A phenylalanine on a β-strand lies at the middle of this site on the SWIM zinc finger family protein of Escherichia coli, with a tyrosine and several acidic residues nearby. The binder is a helical miniprotein of 76 residues. All structures here are predictions, and every change in binding is a model's assessment of them rather than a measurement.

Target sequence: MIYEIFVKSSDGITYHQVTVKDYKGKLKIDCSCIAADFGNICKHRAAIITGKYGKLIDKDDVDYQEAINATNLIAERGIQAKYLELDNKLNELKKRFKNEEKSIKNRIKELIS

Starting binder sequence: SLEAVEAEFESLYNKVMAKARKRGNQKIIDTAQLIRDYFLRLVQQIRESGDEEAAMAQNAAKLEKHIAMLRHLLAN

Predicted structure:
């Protein structure tokens, strides 16, 4: 089973494609955009995983139903829930890191002022 | 017909590529090539279906979308 969904790029002119491939119950979710080298998930794949398409796919787009079908499969396999859980954990880590960074920077400022 | 759709697609693709290459617009070049890769795969599936006319009717909207995407690229 393969889903192939064209989504709009941010330039409003070009497109990227998200693919969802099912190999013996294991899903592979890819995008034709240049993904971040650090393993970050692009917004295109995140949209398909979560079903929050925004401006990436219009409701009258012929690929809209295929996107919904792909999102439903991802949810049925438990991947959507795990993605949201891990994304929440990542956001909490980033918040804690930013707070600690700010605190240390303030202590440095106090030391040298 | 499928041949007519292919001819229209290839004509548009060649125009998009010629314009994009002349302008050095690599994003349009990459996007057009991506669209063509999937268009050709869809055409092959239709031809291999055992009932080309039925498969073409089932896929008419996707065929039209690939052509419309090329028209959008050509218009900038």
């Amino acid at each position: 089973m393969i889903y192939e969904i064209f989504v709009k790029s941010s330039d409003g002119i070009t497109y990227h494609q998200v693919t969802v491939k099912d190999y013996k119950g294991k899903l592979k979710i890819d995008c034709s955009c240049i993904a971040a080298d650090f393993g970050n998930i692009c917004k295109h794949r995140a949209a398909i995983i979560t079903g929050k398409y925004g401006k990436l796919i219009d409701k009258d787009d012929v690929d809209y139903q295929e996107a919904i079908n792909a999102t439903n499969l991802i949810a049925e396999r438990g991947i959507q829930a795990k993605y949201l859980e891990l994304d929440n954990k990542l956001n909490e880590l980033k918040k804690r890191f930013k707070n600690e960074e700010k605190s240390i920077k303030n202590r440095i400022k106090e030391l040298i002022s | 017909s499928l041949e007519a759709v292919e001819a229209e697609f290839e004509s548009l693709y060649n125009k998009v590529m010629a314009k994009a290459r002349k302008r050095g617009n690599q994003k349009i070049i990459d996007t057009a090539q991506l669209i063509r890769d999937y268009f050709l795969r869809l055409v092959q599936q239709i031809r291999e279906s055992g009932d080309e006319e039925a498969a073409m009717a089932q896929n008419a909207a996707k065929l039209e979308k690939h052509i419309a995407m090329l028209r959008h690229l050509l218009a900038n």

The binder's second and third helices span the target's Glu4 and Phe6, the stretch from Asp11 to Gln17, and an acidic patch of Asp61, Asp63 and Glu66. Each step makes substitutions in the working design, the best binder so far, and is compared with it.

The first step is p.Lys65Asn. This third-helix lysine forms salt bridges with target Asp61 and Asp63 and lies against Val62. The variant ranks far worse, and the model cannot place it reliably. A short, neutral amide presumably cannot replace a long side chain that carries positive charge to the acids.

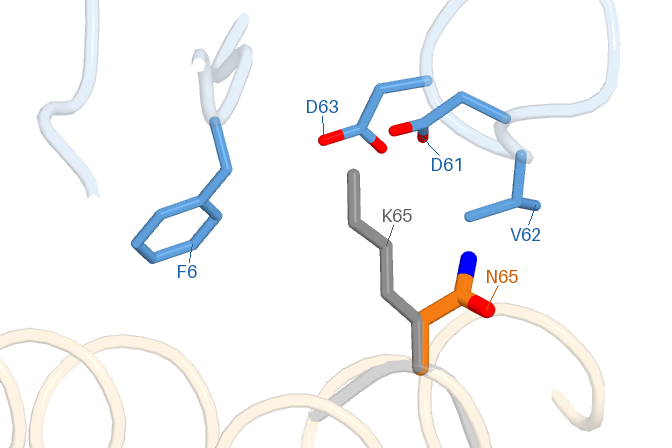
p.Lys65Asn is overlaid on the earlier pose near target Phe6 and Asp61 to Asp63, with the old side chain gray, the new one orange and target residues blue. Each close-up shows one of several predicted models, with close polar atoms joined by dashes; the discussion ignores those that don't recur across predictions.

In the second helix, p.Leu34Gln/p.Arg41Val replaces a leucine resting on target Phe6 and Ser32 and an arginine paired with target Glu4. Predicted binding is much weaker, again with no dependable docking. Either the loss of a nonpolar contact or the loss of a salt bridge could be responsible.

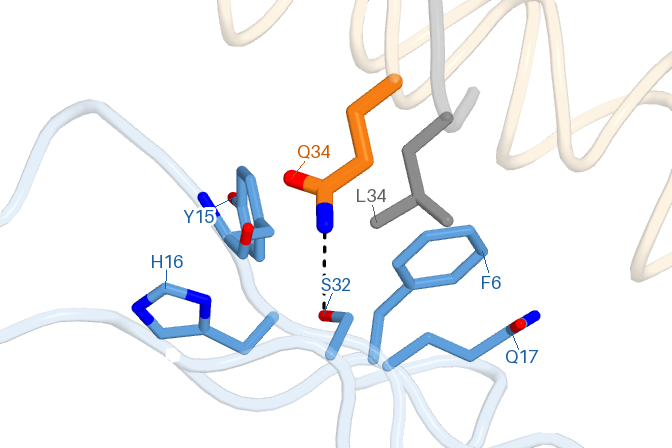
p.Leu34Gln is shown with target Phe6, Tyr15, His16, Gln17 and Ser32.

Step three, p.Leu42Lys, changes a second-helix residue with no lasting hold on the target. It ranks better and becomes the working design. The lysine makes no persistent contact either, and binder His72 loses a hydrogen bond to the target's Ile13 backbone. Added positive charge may suit this acidic site, but the contacts do not explain the gain.

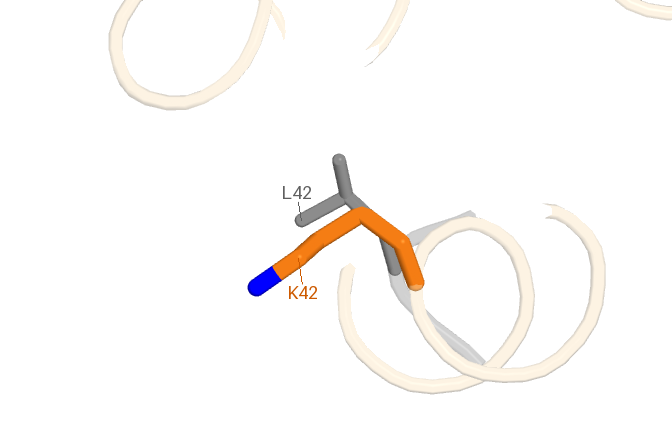
p.Leu42Lys is shown, with no target residue near enough to draw.

Next, p.Lys27Arg alters a second-helix lysine that pairs with target Asp11. The score is essentially unchanged, so the lysine stays. Arginine forms the same salt bridge, and a new contact between binder Ile28 and target Ile13 brings no evident benefit.

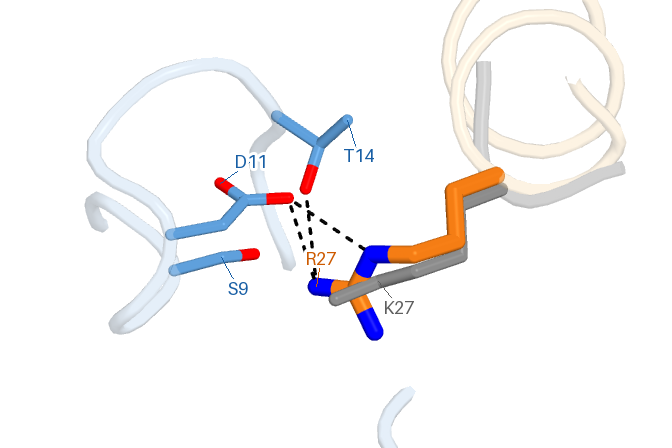
p.Lys27Arg is shown with target Ser9, Asp11 and Thr14.

The pair p.Asn14Glu/p.His66Asn changes a first-helix residue away from the interface and a third-helix histidine lying against target Phe6. The modelled interaction gets stronger, and both are carried forward. Binder Glu14 stays clear of the target, and Asn66 only grazes Phe6. Binder Thr31 gains a hydrogen bond to the target's Tyr15 backbone, while binder Leu34 leaves Phe6 and Tyr38 leaves Gln17. The helices may sit more favorably, though neither substitution can be credited alone.

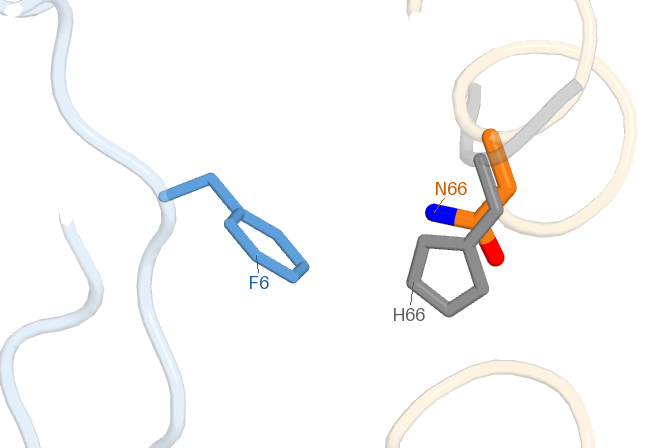
p.His66Asn is shown beside target Phe6.

Step six, p.Lys42Leu/p.Met56Leu, involves two residues that do not consistently meet the target. The variant ranks about level and is not adopted. Neither leucine engages the target, and binder Lys62 loses its salt bridge to target Asp63. That position 42 can revert here without a net cost leaves the earlier gain harder to interpret.

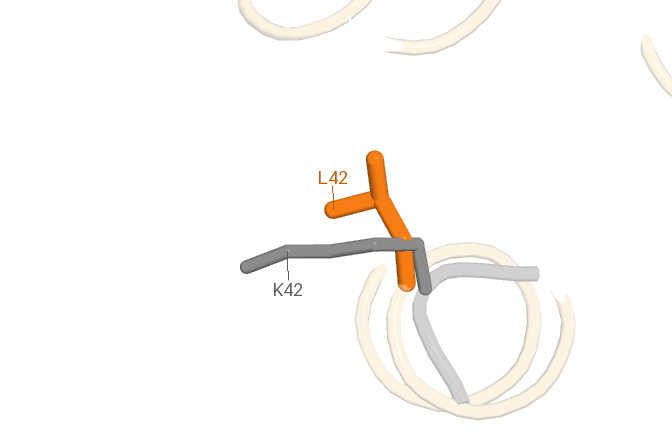
p.Lys42Leu is shown, with no target residue close enough to include.

With p.Lys65Ile/p.Leu73Phe, the substitutions fall on the lysine bridging target Asp61 and Asp63 and a third-helix leucine covering target Ile13 and Thr14. By the model, this variant is far less likely to bind, and its placement is uncertain. As with asparagine, removing the charge at 65 is a plausible cause, although the bulkier ring at 73 may contribute.

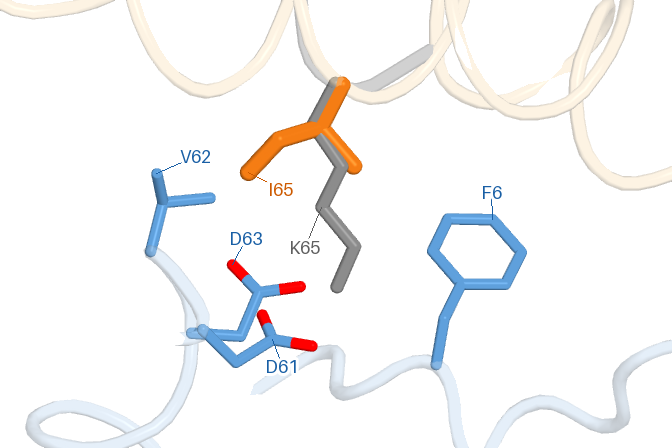
p.Lys65Ile is overlaid on the earlier pose beside target Phe6, Asp61, Val62 and Asp63.

In p.Lys27Gly/p.Ala60Ser, the lysine now only brushes target Asp11 and Thr14, and the third-helix alanine has no regular partner. The ranking holds steady, and the working design stands. Gly27 skims target Thr14, Ser60 stays unengaged, and binder His72 slips off target Tyr15. The side chain at 27 appears dispensable.

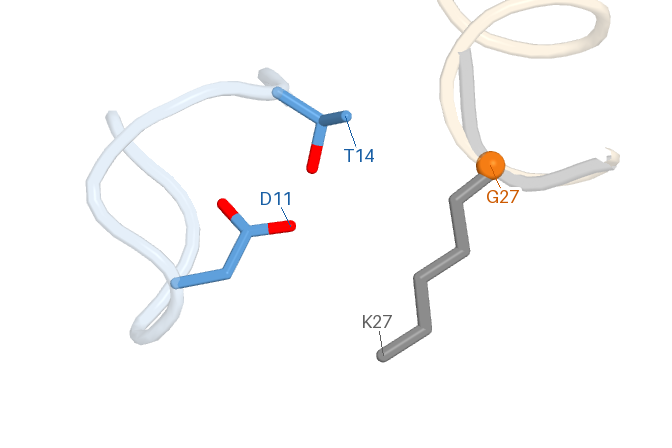
p.Lys27Gly is shown with target Asp11 and Thr14.

Step nine is p.Thr31Gly/p.His72Trp. The threonine contacts target Thr14 and Tyr15 and hydrogen-bonds to the Tyr15 backbone; the histidine contacts target Ile13 and Tyr15 and bonds to the Gly12 backbone. The variant is inferior by the score. Both hydrogen bonds disappear, Trp72 keeps only Tyr15, and binder Leu73 and Asn76 lose Ile13. New contacts from binder Lys27 to target Asp11 and Thr14 apparently cannot offset the looser hold on this loop.

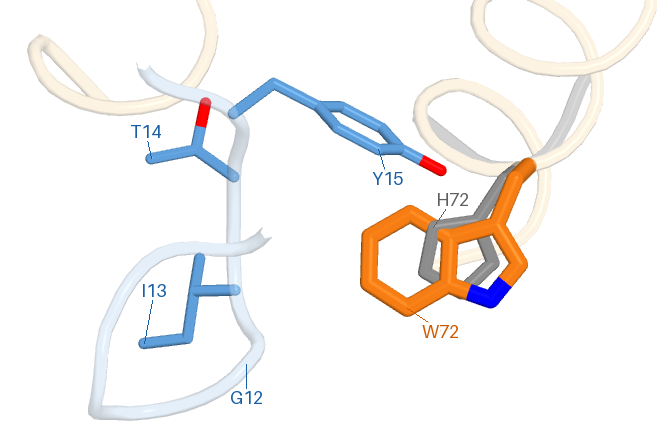
p.His72Trp is shown with target Gly12, Ile13, Thr14 and Tyr15.

Then p.Lys27Val/p.Leu73Tyr replaces the lightly engaged lysine and the leucine over target Ile13 and Thr14. This design scores far below the working design. Val27 rests on Thr14, and Tyr73 keeps the leucine's partners while bonding to the target's Tyr15 backbone. However, binder Thr31 loses its own bond to that backbone and its contact with Thr14. The large ring may displace it, a cost that new backbone bonds from binder Lys62 and Lys65 do not seem to repay.

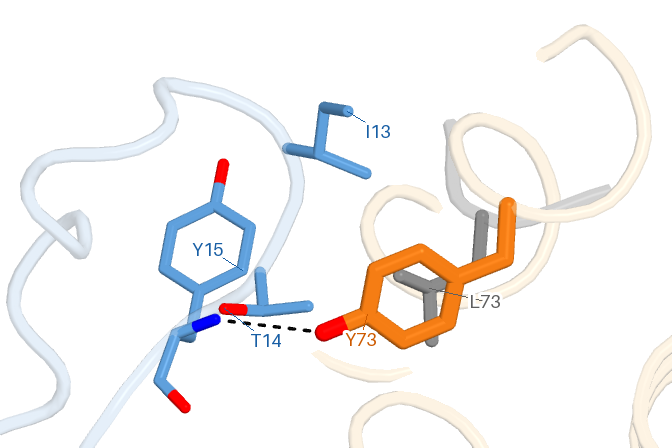
p.Leu73Tyr is shown with target Ile13, Thr14 and Tyr15.

The single substitution p.Leu34Phe enlarges a residue that now touches only target Ser32. It ranks worse. The ring reaches target Phe6, His16 and Gln17, and binder Lys27 and Lys42 gain salt bridges, but binder Thr31 loses its backbone hydrogen bond and Ile35 loses Phe6. A rigid ring probably makes these contacts at its neighbors' expense.

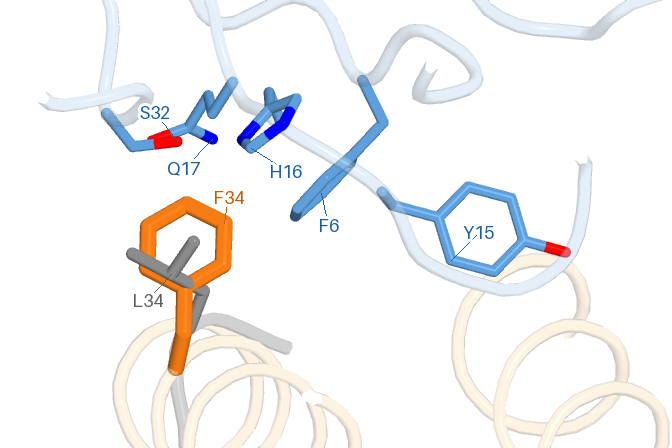
p.Leu34Phe is shown among target Phe6, Tyr15, His16, Gln17 and Ser32.

Step twelve, p.Thr31Ser/p.Leu34Met, changes the same leucine along with the threonine bonded to the target's Tyr15 backbone. The result is superior by the score and becomes the working design. Ser31 preserves the bond, and Met34 spreads across target Phe6, Tyr15, His16 and Gln17. Binder Lys42 pairs with target Glu4, and binder Lys62 reaches Phe6 and the Glu4 backbone, although binder Ile35 loses Phe6. Flexible methionine beside a smaller hydroxyl residue may fit where phenylalanine did not, but their contributions cannot be separated.

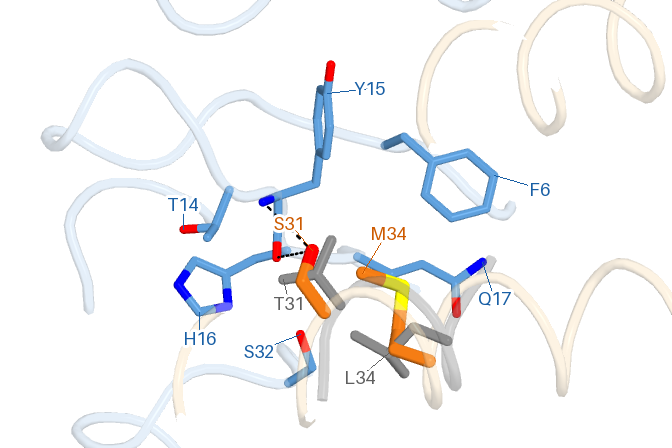
p.Thr31Ser/p.Leu34Met is shown with target Phe6, Thr14 to Gln17 and Ser32.

The pair p.Arg41Tyr/p.Lys62Glu replaces the arginine paired with target Glu4 and the third-helix lysine that bridges target Asp63 and Glu66. The modelled interaction gets much weaker. Tyr41 scarcely reaches Glu4, binder Lys42 loses its bridge there too, and Glu62 sits close to Asp63 and Glu66. Repulsion likely compounds the loss of attraction.

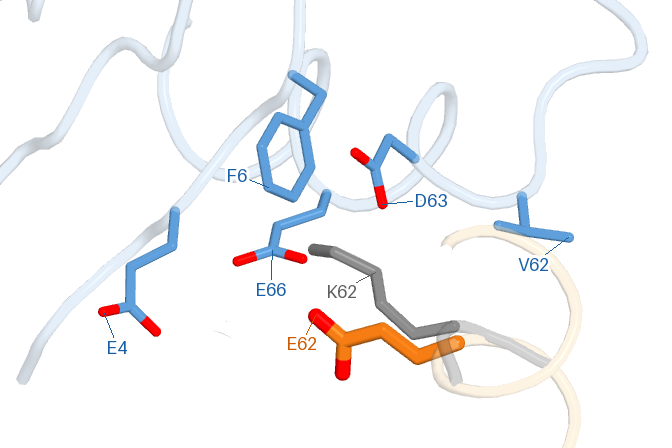
p.Lys62Glu is shown with target Glu4, Phe6, Val62, Asp63 and Glu66.

The same two salt-bridging residues change in p.Arg41Asp/p.Lys62Thr. This variant scores below the working design. Asp41 faces the like charge of target Glu4, binder Lys42 again loses its bridge, and Thr62 only brushes target Val62. The smaller penalty suggests that an acid is more costly at 62 than at 41, though both positions differ between the variants.

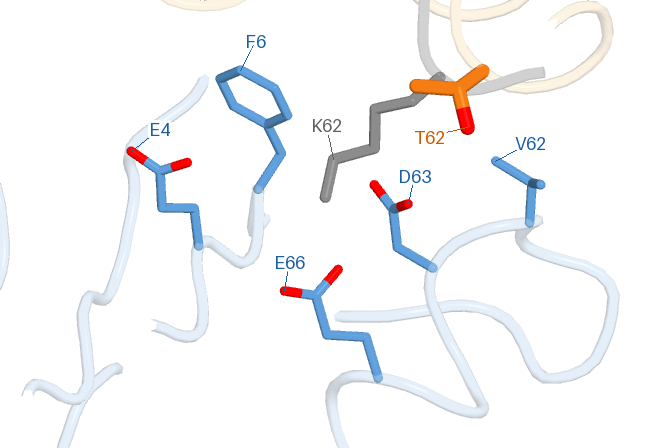
p.Lys62Thr is shown with target Glu4, Phe6, Val62, Asp63 and Glu66.

Step fifteen, p.Tyr38Leu/p.Leu73Tyr, alters a second-helix tyrosine lying over target Glu4 and Phe6 and the leucine now spanning target Ile13 to Tyr15. It ranks far worse. Leu38 trades Glu4 for Gln17, and Tyr73 again bonds to the Tyr15 backbone, while binder Met34 loses Tyr15 and Lys62 loses Phe6. Tyr73 is common to two large declines and may crowd the interface, but it is never tested alone.

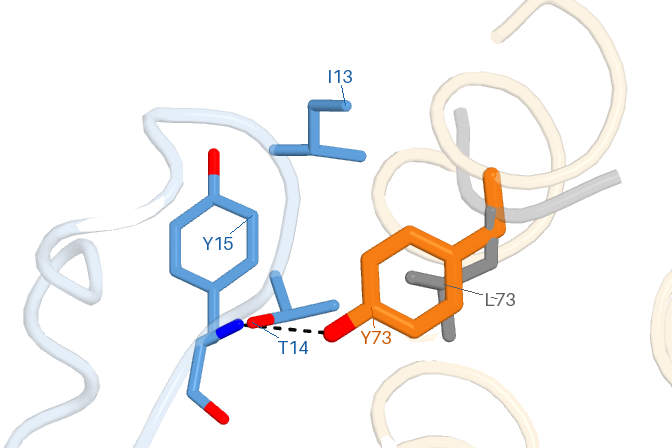
p.Leu73Tyr is shown against target Ile13, Thr14 and Tyr15.

In p.His72Tyr, the outgoing histidine bonds to the target's Gly12 backbone and contacts Ile13 and Tyr15. Predicted binding is about the same, and histidine is retained. Tyrosine reproduces these interactions, so either polar ring seems to serve.

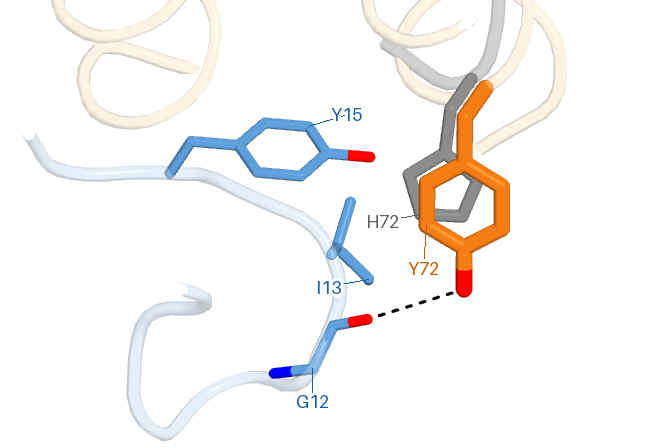
p.His72Tyr is shown with target Gly12, Ile13 and Tyr15.

The substitution p.Gln44Arg affects a second-helix residue with no persistent target contact. The ranking does not appreciably move, and glutamine stays. Arginine also finds no partner, suggesting that extra positive charge is not sufficient in itself.

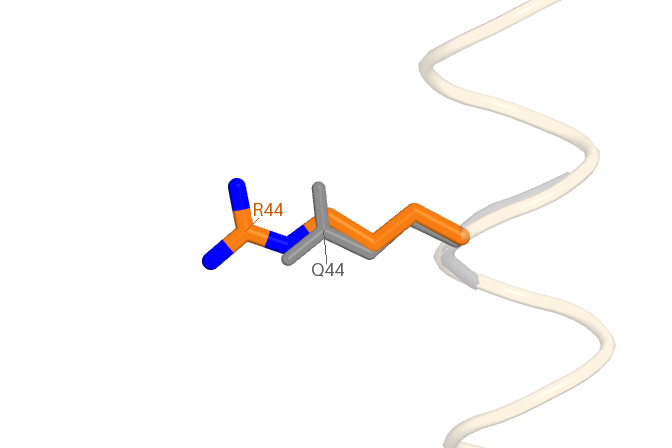
p.Gln44Arg is shown, with no target residue within drawing distance.

The best design overall comes from step twelve and carries p.Asn14Glu/p.Thr31Ser/p.Leu34Met/p.Leu42Lys/p.His66Asn. It ranks far better than the start, and its interface is predicted with confidence.

Final binder sequence: SLEAVEAEFESLYEKVMAKARKRGNQKIIDSAQMIRDYFLRKVQQIRESGDEEAAMAQNAAKLEKNIAMLRHLLAN

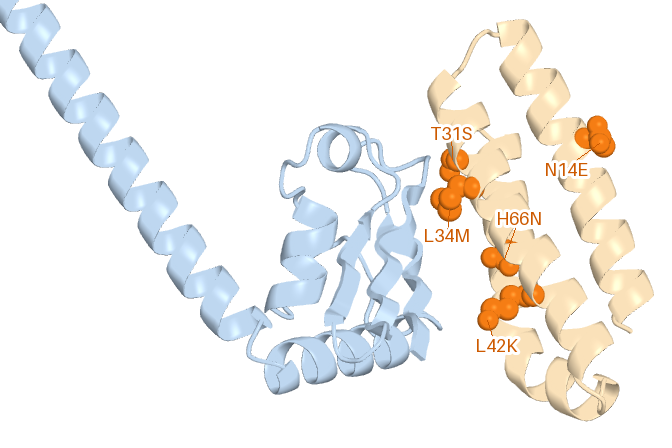
The final complex shows the target in pale blue, the binder in pale orange and side chains that differ from the start as orange spheres.

For this target, the predictions favor a nonpolar center flanked by positive charge. Binder Met34, Tyr38 and Met69 cover target Phe6, with both methionines also meeting Tyr15. Long basic side chains face the acids: binder Lys65 meets Asp61 and Asp63, Lys62 meets Asp63 and Glu66, and Arg41, joined by Lys42, meets Glu4. Along the target's Gly12 to Tyr15, the model prefers a small hydroxyl residue at binder position 31, histidine or tyrosine at 72, and leucine at 73.

The predictions argue against neutral replacements at binder position 65, acids at 41 or 62, and phenylalanine at 34. Aromatic rings at 73, and glycine at 31 combined with tryptophan at 72, are also disfavored, though that evidence comes only from paired substitutions. Positions 27 and 44 appear to offer little, and a new contact seems useful only when the surrounding interface can accommodate it.